The target was a polymerase nucleotidyl transferase domain-containing protein from Spirochaetota, or possibly one domain of it. Its binding site spanned a helix, a neighbouring strand and nearby loops, with nonpolar side chains set among charged ones.

Target sequence: MESANEIMNTILENKDRIKQYGVRKIGIFGSYARGEQNADSDVDLVAEFEDGAKNFDSYMELCFFLEEILHKKVDVLTPEGIDPLMKPGIEKETMYERL

Starting design, a 91-residue minibinder: RRLRRLYRFLRAEAEIEPDEEGRRLIVRITYDGREYEVEIDIAAIRASEDSRRVMKDQMREAFREVWEALDFAVFFDVLRVVLRELRDALQ

A model of the two together, with the target as the first chain:
């Protein structure tokens, strides 16, 4: 069963492509970050886009690409879409990497 | 058996369910006191040789009238959960 570190390593191996979608920072949170994942767990990600880079096309293509390289369902949040009440908990557990 | 999912965001709600035959995904959005309904043709995605492209086209078409009505953050909140439910429905 893949760990959060193994997931992030795969992401970083593909960082040039992910940067082309306009993503500058990505983080893993949720069950993977807590080490509570199982074989059916979605990968919970936070993607921070460069200013003006997030649109329908870039978001959709990022999601498709991440599922392709990870072979798992992904749930991609952006920082502005995080519920303020949930945000402190998410930030506390998130493993971030700058791309 | 049909599964209905309700998603609540700070300023919006989205209710998502497949139709009886599993041919369409019905998305009902409540935002700023207004209601919107869009449909995604699951059967067309399943039948395609390029499912990712067809899915993206279906999503763009379905949300064409809605995306200017929702603010930017709400739109991506809804898009995220619709994509999640669509992938589940395609399993």
């Amino acid at each position: 069963m893949e760990s959060a570190n193994e997931i992030m390593n795969t992401i970083l191996e593909n960082k040039d492509r992910i940067k082309q979608y306009g993503v500058r920072k990505i983080g893993i949170f949720g069950s993977y970050a807590r080490g509570e994942q199982n074989a059916d767990s979605d990968v919970d990600l936070v993607a921070e886009f460069e200013d003006g880079a997030k649109n329908f096309d870039s978001y959709m293509e990022l999601c498709f690409f991440l599922e392709e390289i990870l072979h798992k369902k992904v749930d991609v949040l952006t920082p502005e879409g995080i519920d303020p009440l949930m945000k402190p908990g998410i930030e506390k557990e998130t493993m971030y990497e700058r791309l | 058996r049909r599964l209905r999912r309700l998603y609540r965001f700070l300023r919006a709600e989205a209710e998502i369910e497949p139709d009886e035959e599993g041919r369409r995904l019905i998305v009902r959005i409540t935002y700023d006191g207004r209601e919107y309904e869009v449909e995604i043709d699951i059967a067309a995605i399943r039948a395609s040789e390029d499912s990712r492209r067809v899915m993206k086209d279906q999503m763009r078409e379905a949300f064409r009238e809605v995306w200017e009505a929702l603010d930017f953050a709400v739109f991506f909140d809804v898009l995220r959960v619709v994509l999640r439910e669509l992938r589940d429905a395609l399993q």

All structures and changes in binding described here were predicted by computation, and none was measured.

The binder met the site with its second and third helices. These covered the target's Phe56, Tyr59, Met60 and Phe64, while salt bridges reached acidic target residues such as Asp57, Glu67, Glu68 and Asp75. Each variant was made from the best design so far, the incumbent, and compared with it. Mutations always refer to the binder.

The first variant, R52E/M59G/F72L/A73I, ranked far lower than the start. It could not be placed reliably on the target, so its contacts were unknown. In the second helix, binder Arg52 had paired with target Glu68, and binder Met59 had covered target Phe56 and Met60. Charge repulsion and lost nonpolar bulk were plausible causes, though the two third-helix mutations could also have contributed.

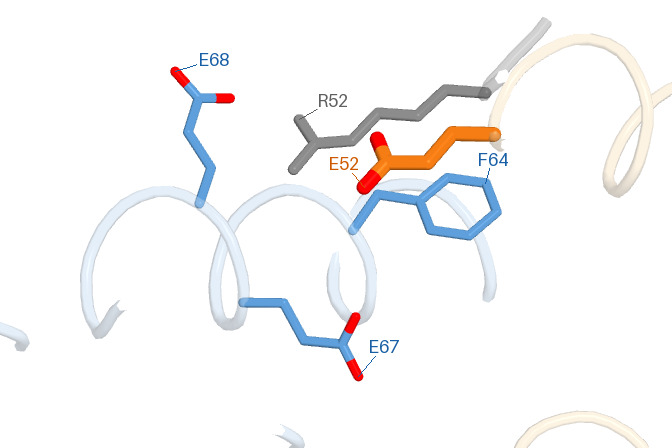
R52E near target Phe64, Glu67 and Glu68, with the old side chain in gray, the new one in orange and target residues in blue. Only one of the repeated predictions is pictured each time, with dashes for its possible hydrogen bonds; the text follows the consensus of the predictions, so the two can differ.

R84K, in the third helix, gave a better predicted binder and became the incumbent. The arginine had formed salt bridges with target Asp42 and Asp75, whereas the lysine only grazed them. The contacts did not explain the gain.

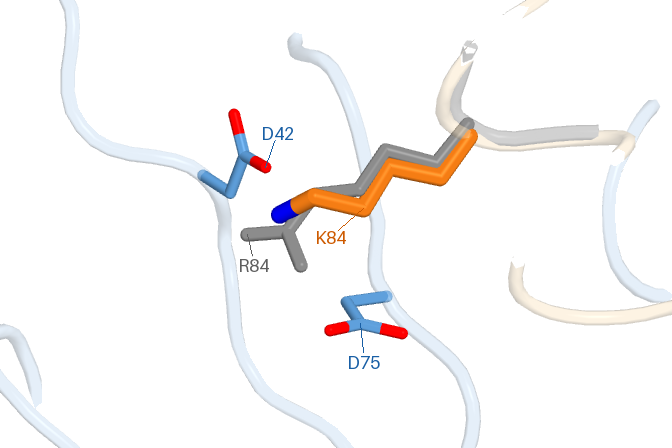
R84K beside target Asp42 and Asp75.

R52K left the ranking about the same and was not kept. The lysine gave up the salt bridge to target Glu68, but still lay against target Phe64 and hydrogen-bonded to its backbone. Either long, positive side chain seemed to serve here.

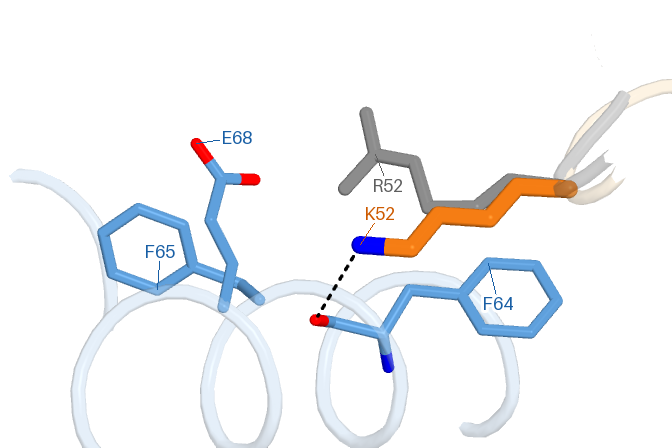
R52K with target Phe64, Phe65 and Glu68.

L79N was strongly disfavored by the calculation. From the third helix, binder Leu79 had nestled among target Phe56, Tyr59 and Met60, and asparagine reached only Phe56. An amide pays to shed its water, and such greasy surroundings probably offered little in return.

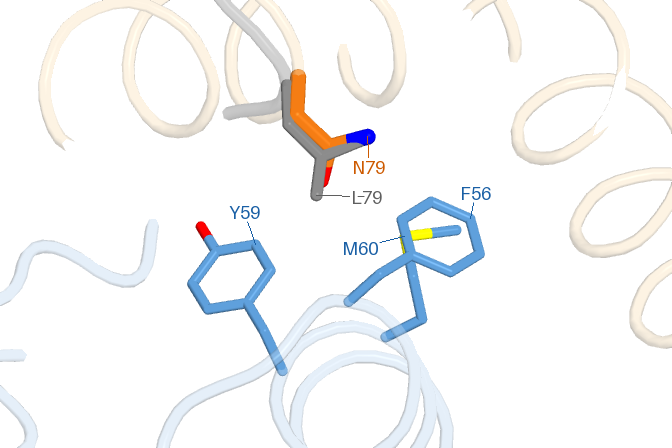
L79N facing target Phe56, Tyr59 and Met60.

R11G/E15R/E20P/L79P produced a much poorer predicted binder. The first three positions, in loops and a strand, made no lasting contact with the target before or after. Binder Pro79 retained only target Phe56, while binder Lys56 lost its hold on target Phe56 and Asp57. Proline lacks the backbone NH that a helix needs and was the likeliest culprit, but the other mutations might have disturbed the fold too.

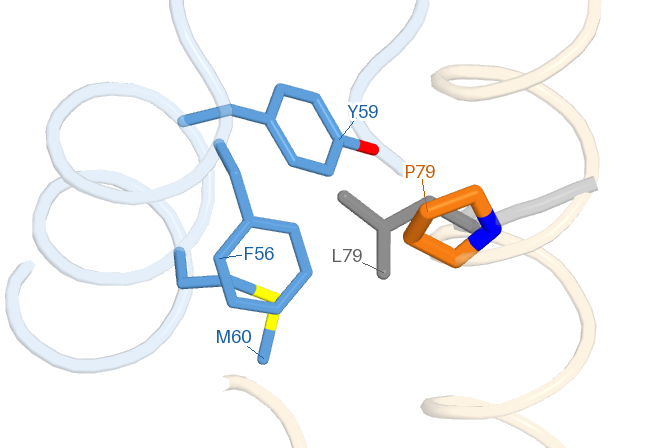
L79P with target Phe56, Tyr59 and Met60.

D77N was predicted to stabilize the complex and was carried forward. The aspartate, in the third helix, had merely brushed target Gly81, while asparagine hydrogen-bonded to that residue's backbone. An amide can donate a hydrogen bond where a carboxylate cannot, which probably accounted for the improvement.

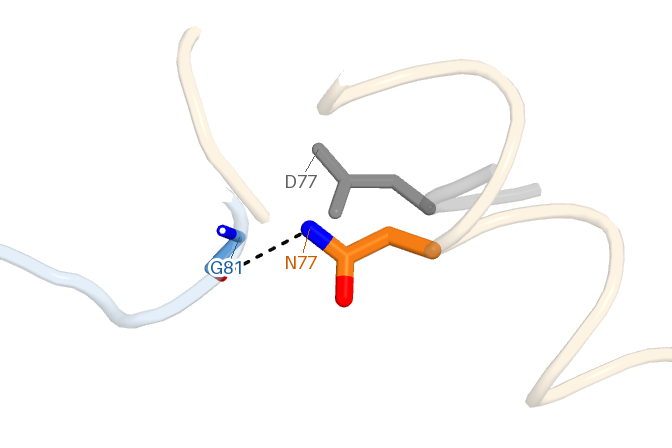
D77N next to target Gly81.

With P18V the ranking hardly moved, and the incumbent stayed. Neither residue at this strand position engaged the target. A hydrogen bond appeared elsewhere, between binder Gln91 and target Lys73, without evident benefit.

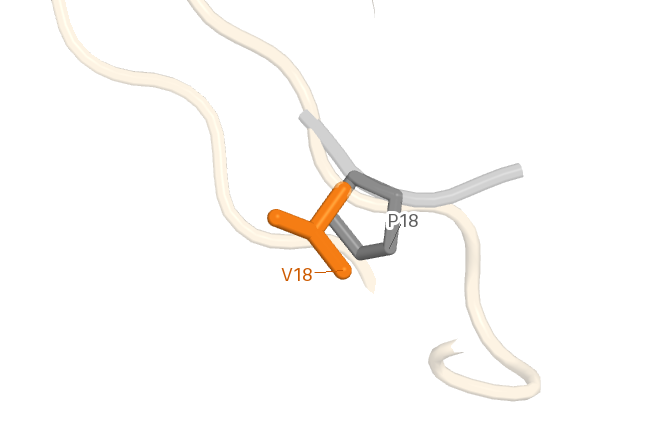
P18V, with no target residue close enough to be drawn.

The calculation heavily disfavored R52K/K56Q/R80Y/R87S. No trustworthy binding arrangement emerged. In the incumbent, binder Lys56 had paired with target Asp57 and Glu61, binder Arg80 with target Asp75, and binder Arg87 with target Glu67. Since R52K alone had been neutral, suspicion fell on stripping these positive charges from opposite an acidic surface, although their individual shares were unknown.

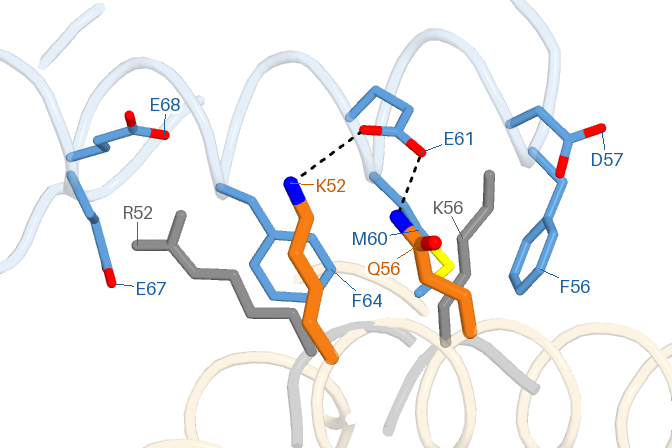
K56Q and R52K along the target stretch that includes Phe56, Asp57, Glu61, Phe64 and Glu68.

F76D was predicted to destabilize the complex greatly. The third-helix phenylalanine had rested against target Lys54, Asn55 and Tyr59. Aspartate gained a salt bridge to target Lys54 and a hydrogen bond to target Thr78, but lost Asn55 and Tyr59 and brought negative charge close to target Glu80. The new polar bonds apparently could not replace a broad aromatic face.

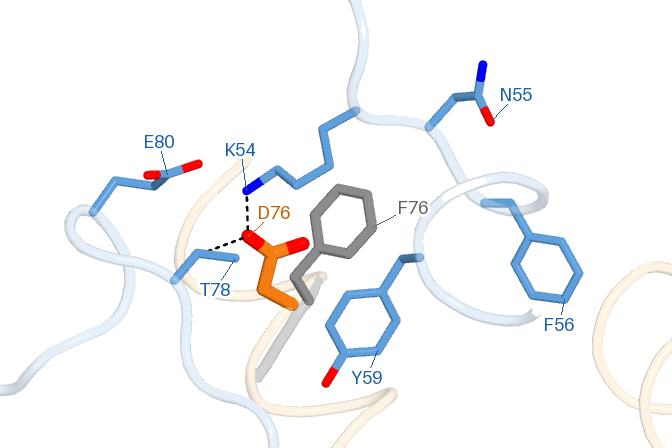
F76D among target Lys54, Asn55, Tyr59, Thr78 and Glu80.

S51R/R52K/F72E/L79V ranked higher and became the new incumbent. Binder Glu72 kept the phenylalanine's contact with target Lys54 and added a salt bridge to it, despite lying near target Glu80. Binder Val79 no longer reached target Met60 but, unlike asparagine and proline, held both Phe56 and Tyr59. Binder Lys52 paired with target Glu68, and binder Arg51 had no steady partner. The new salt bridge was a possible source of the gain, but no variant isolated it.

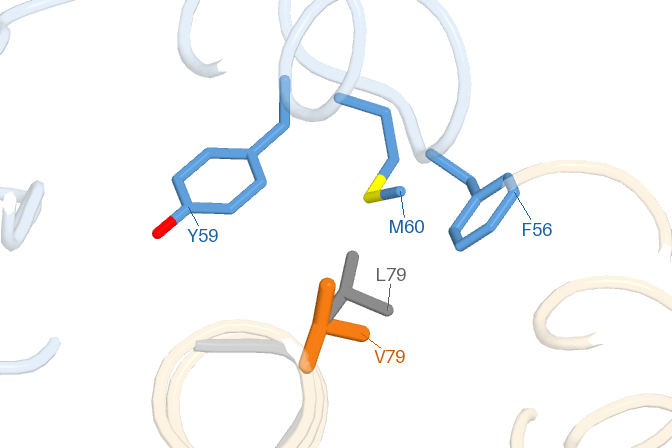
L79V against target Phe56, Tyr59 and Met60.

K52R/M55L/M59L/N77D was a poorer predicted binder. Binder Leu59 preserved the methionine's contacts, and binder Arg52 still paired with target Glu68. However, binder Leu55 drew back from target Phe64, binder Val79 lost target Phe56, and binder Asp77 gave up the hydrogen bond to target Gly81. Because D77N had helped on its own, its reversal probably explained part of the decline.

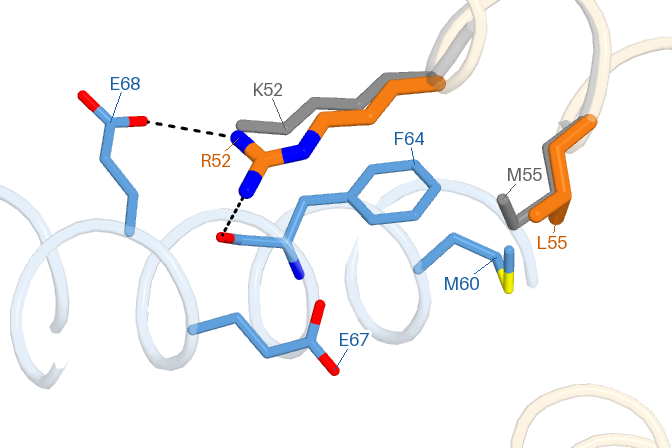
K52R and M55L near target Met60, Phe64, Glu67 and Glu68.

For E72R/F76Q/R80K/K84R, the calculation predicted severe destabilization of the complex. Binder Arg72 lost the salt bridge to target Lys54, and binder Arg84 the one to target Asp42, which the lysine had formed in the incumbent. Binder Lys80 kept the arginine's partners. Binder Gln76 hydrogen-bonded to target Lys54 and Thr78 but left target Asn55 and Phe56. As with F76D, trading the ring for polar bonds accompanied a large loss, though here the blame could not be assigned to one mutation.

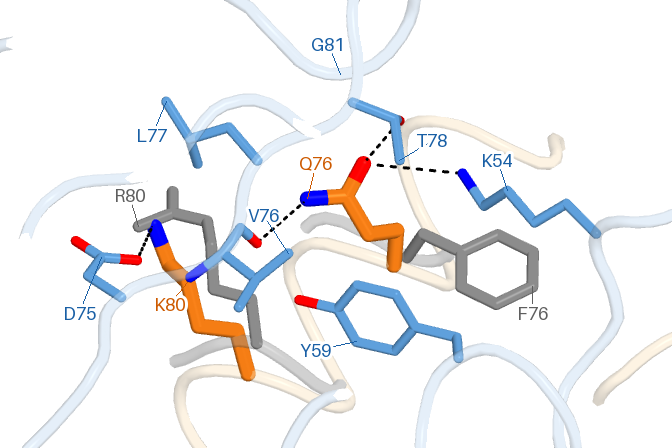
F76Q and R80K with target Lys54, Tyr59, Asp75, Leu77 and Thr78.

F75Y was neither favored nor disfavored and was not adopted. The third-helix phenylalanine had leaned on target Phe56, which tyrosine touched only lightly. Elsewhere, binder Leu10 met target Pro84, and binder Lys52 lost its salt bridge. The added hydroxyl brought no apparent advantage.

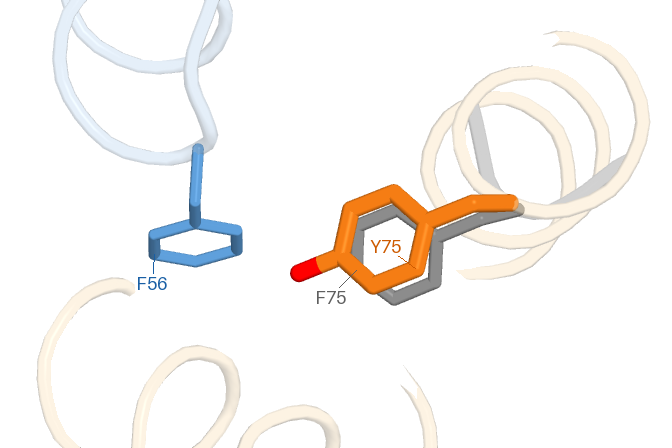
F75Y beside target Phe56.

D32E ranked level with the incumbent, which was retained. The mutation lengthened an acidic loop side chain that had no stable contact with the target in either form.

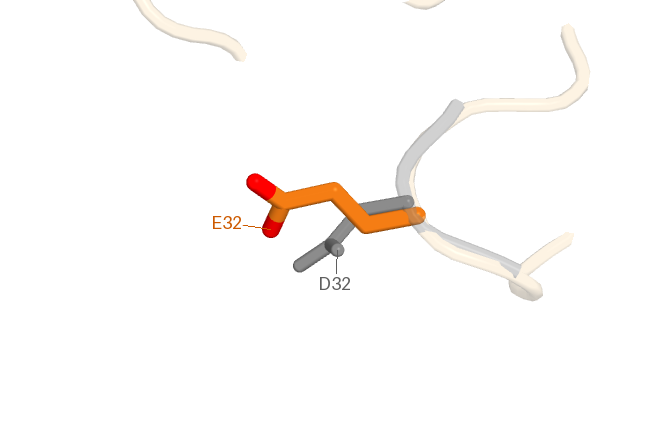
D32E, with no target residue near enough to be shown.

R2P made no appreciable difference to predicted binding and was set aside. In a loop at the start of the chain, neither arginine nor proline engaged the target, and there was no helix to interrupt.

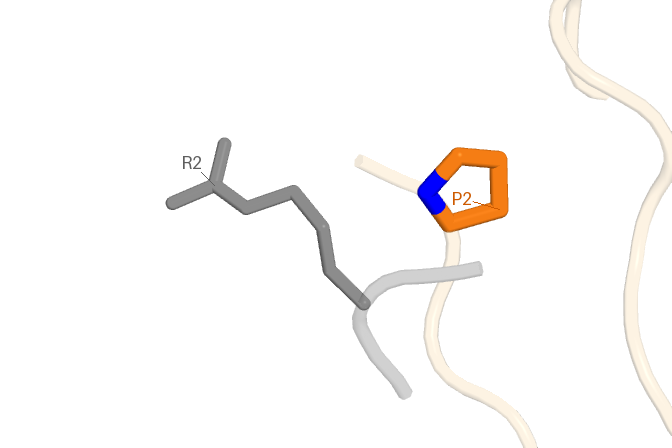
R2P, with no target residue within drawing range.

A73G gave an about equally good predicted binder and was not kept. Removing the methyl group from this third-helix position loosened its contact with target Glu80, while neighbouring binder Glu72 settled against that residue, perhaps compensating.

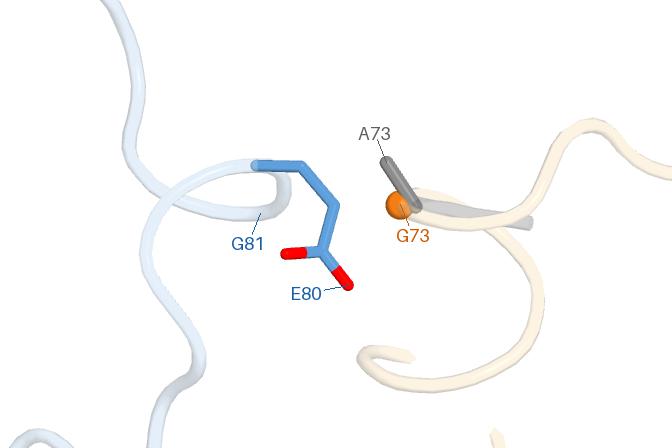
A73G near target Glu80 and Gly81.

The best design overall therefore carried S51R/R52K/F72E/D77N/L79V/R84K. It ranked far higher than the start, and its interface was predicted with confidence.

Final design: RRLRRLYRFLRAEAEIEPDEEGRRLIVRITYDGREYEVEIDIAAIRASEDRKRVMKDQMREAFREVWEALDEAVFFNVVRVVLKELRDALQ

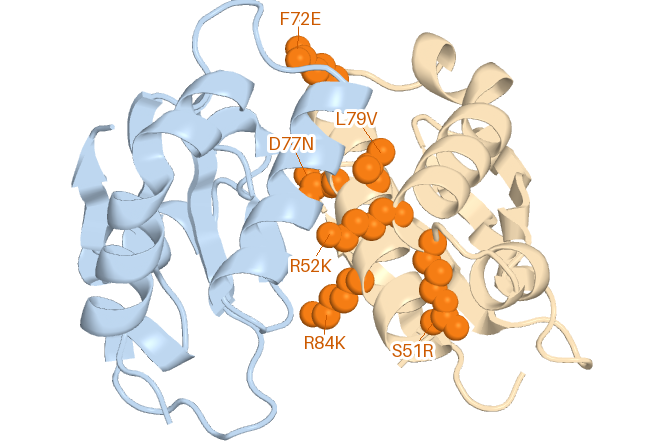
The whole final complex, with the target in pale blue, the binder in pale orange and the side chains that differ from the start as orange spheres.

The predictions favored a nonpolar centre over the target's Phe56, Tyr59, Met60 and Phe64. On the binder, that meant an aromatic ring at position 76 and a helix-compatible aliphatic side chain, leucine or valine, at 79. Binder Met55, Met59, Phe75 and Leu83 completed this surface, although their individual importance was less well tested.

Around that centre, the predictions favored matching the target's charges and backbone. Positive side chains at binder positions 52, 56, 60, 80 and 87 met the target's acidic residues, mostly with support only from combined mutations or modelled contacts. Lysine was preferred to arginine at binder position 84, and asparagine to aspartate at 77, where it bonded to target Gly81. Glutamate at binder position 72, opposite target Lys54, belonged to a favored combination.

The changes to avoid, by these predictions, were polar residues at binder positions 76 and 79, proline within the third helix, and removal of several interface charges together. Single mutations away from the interface offered no predicted gain.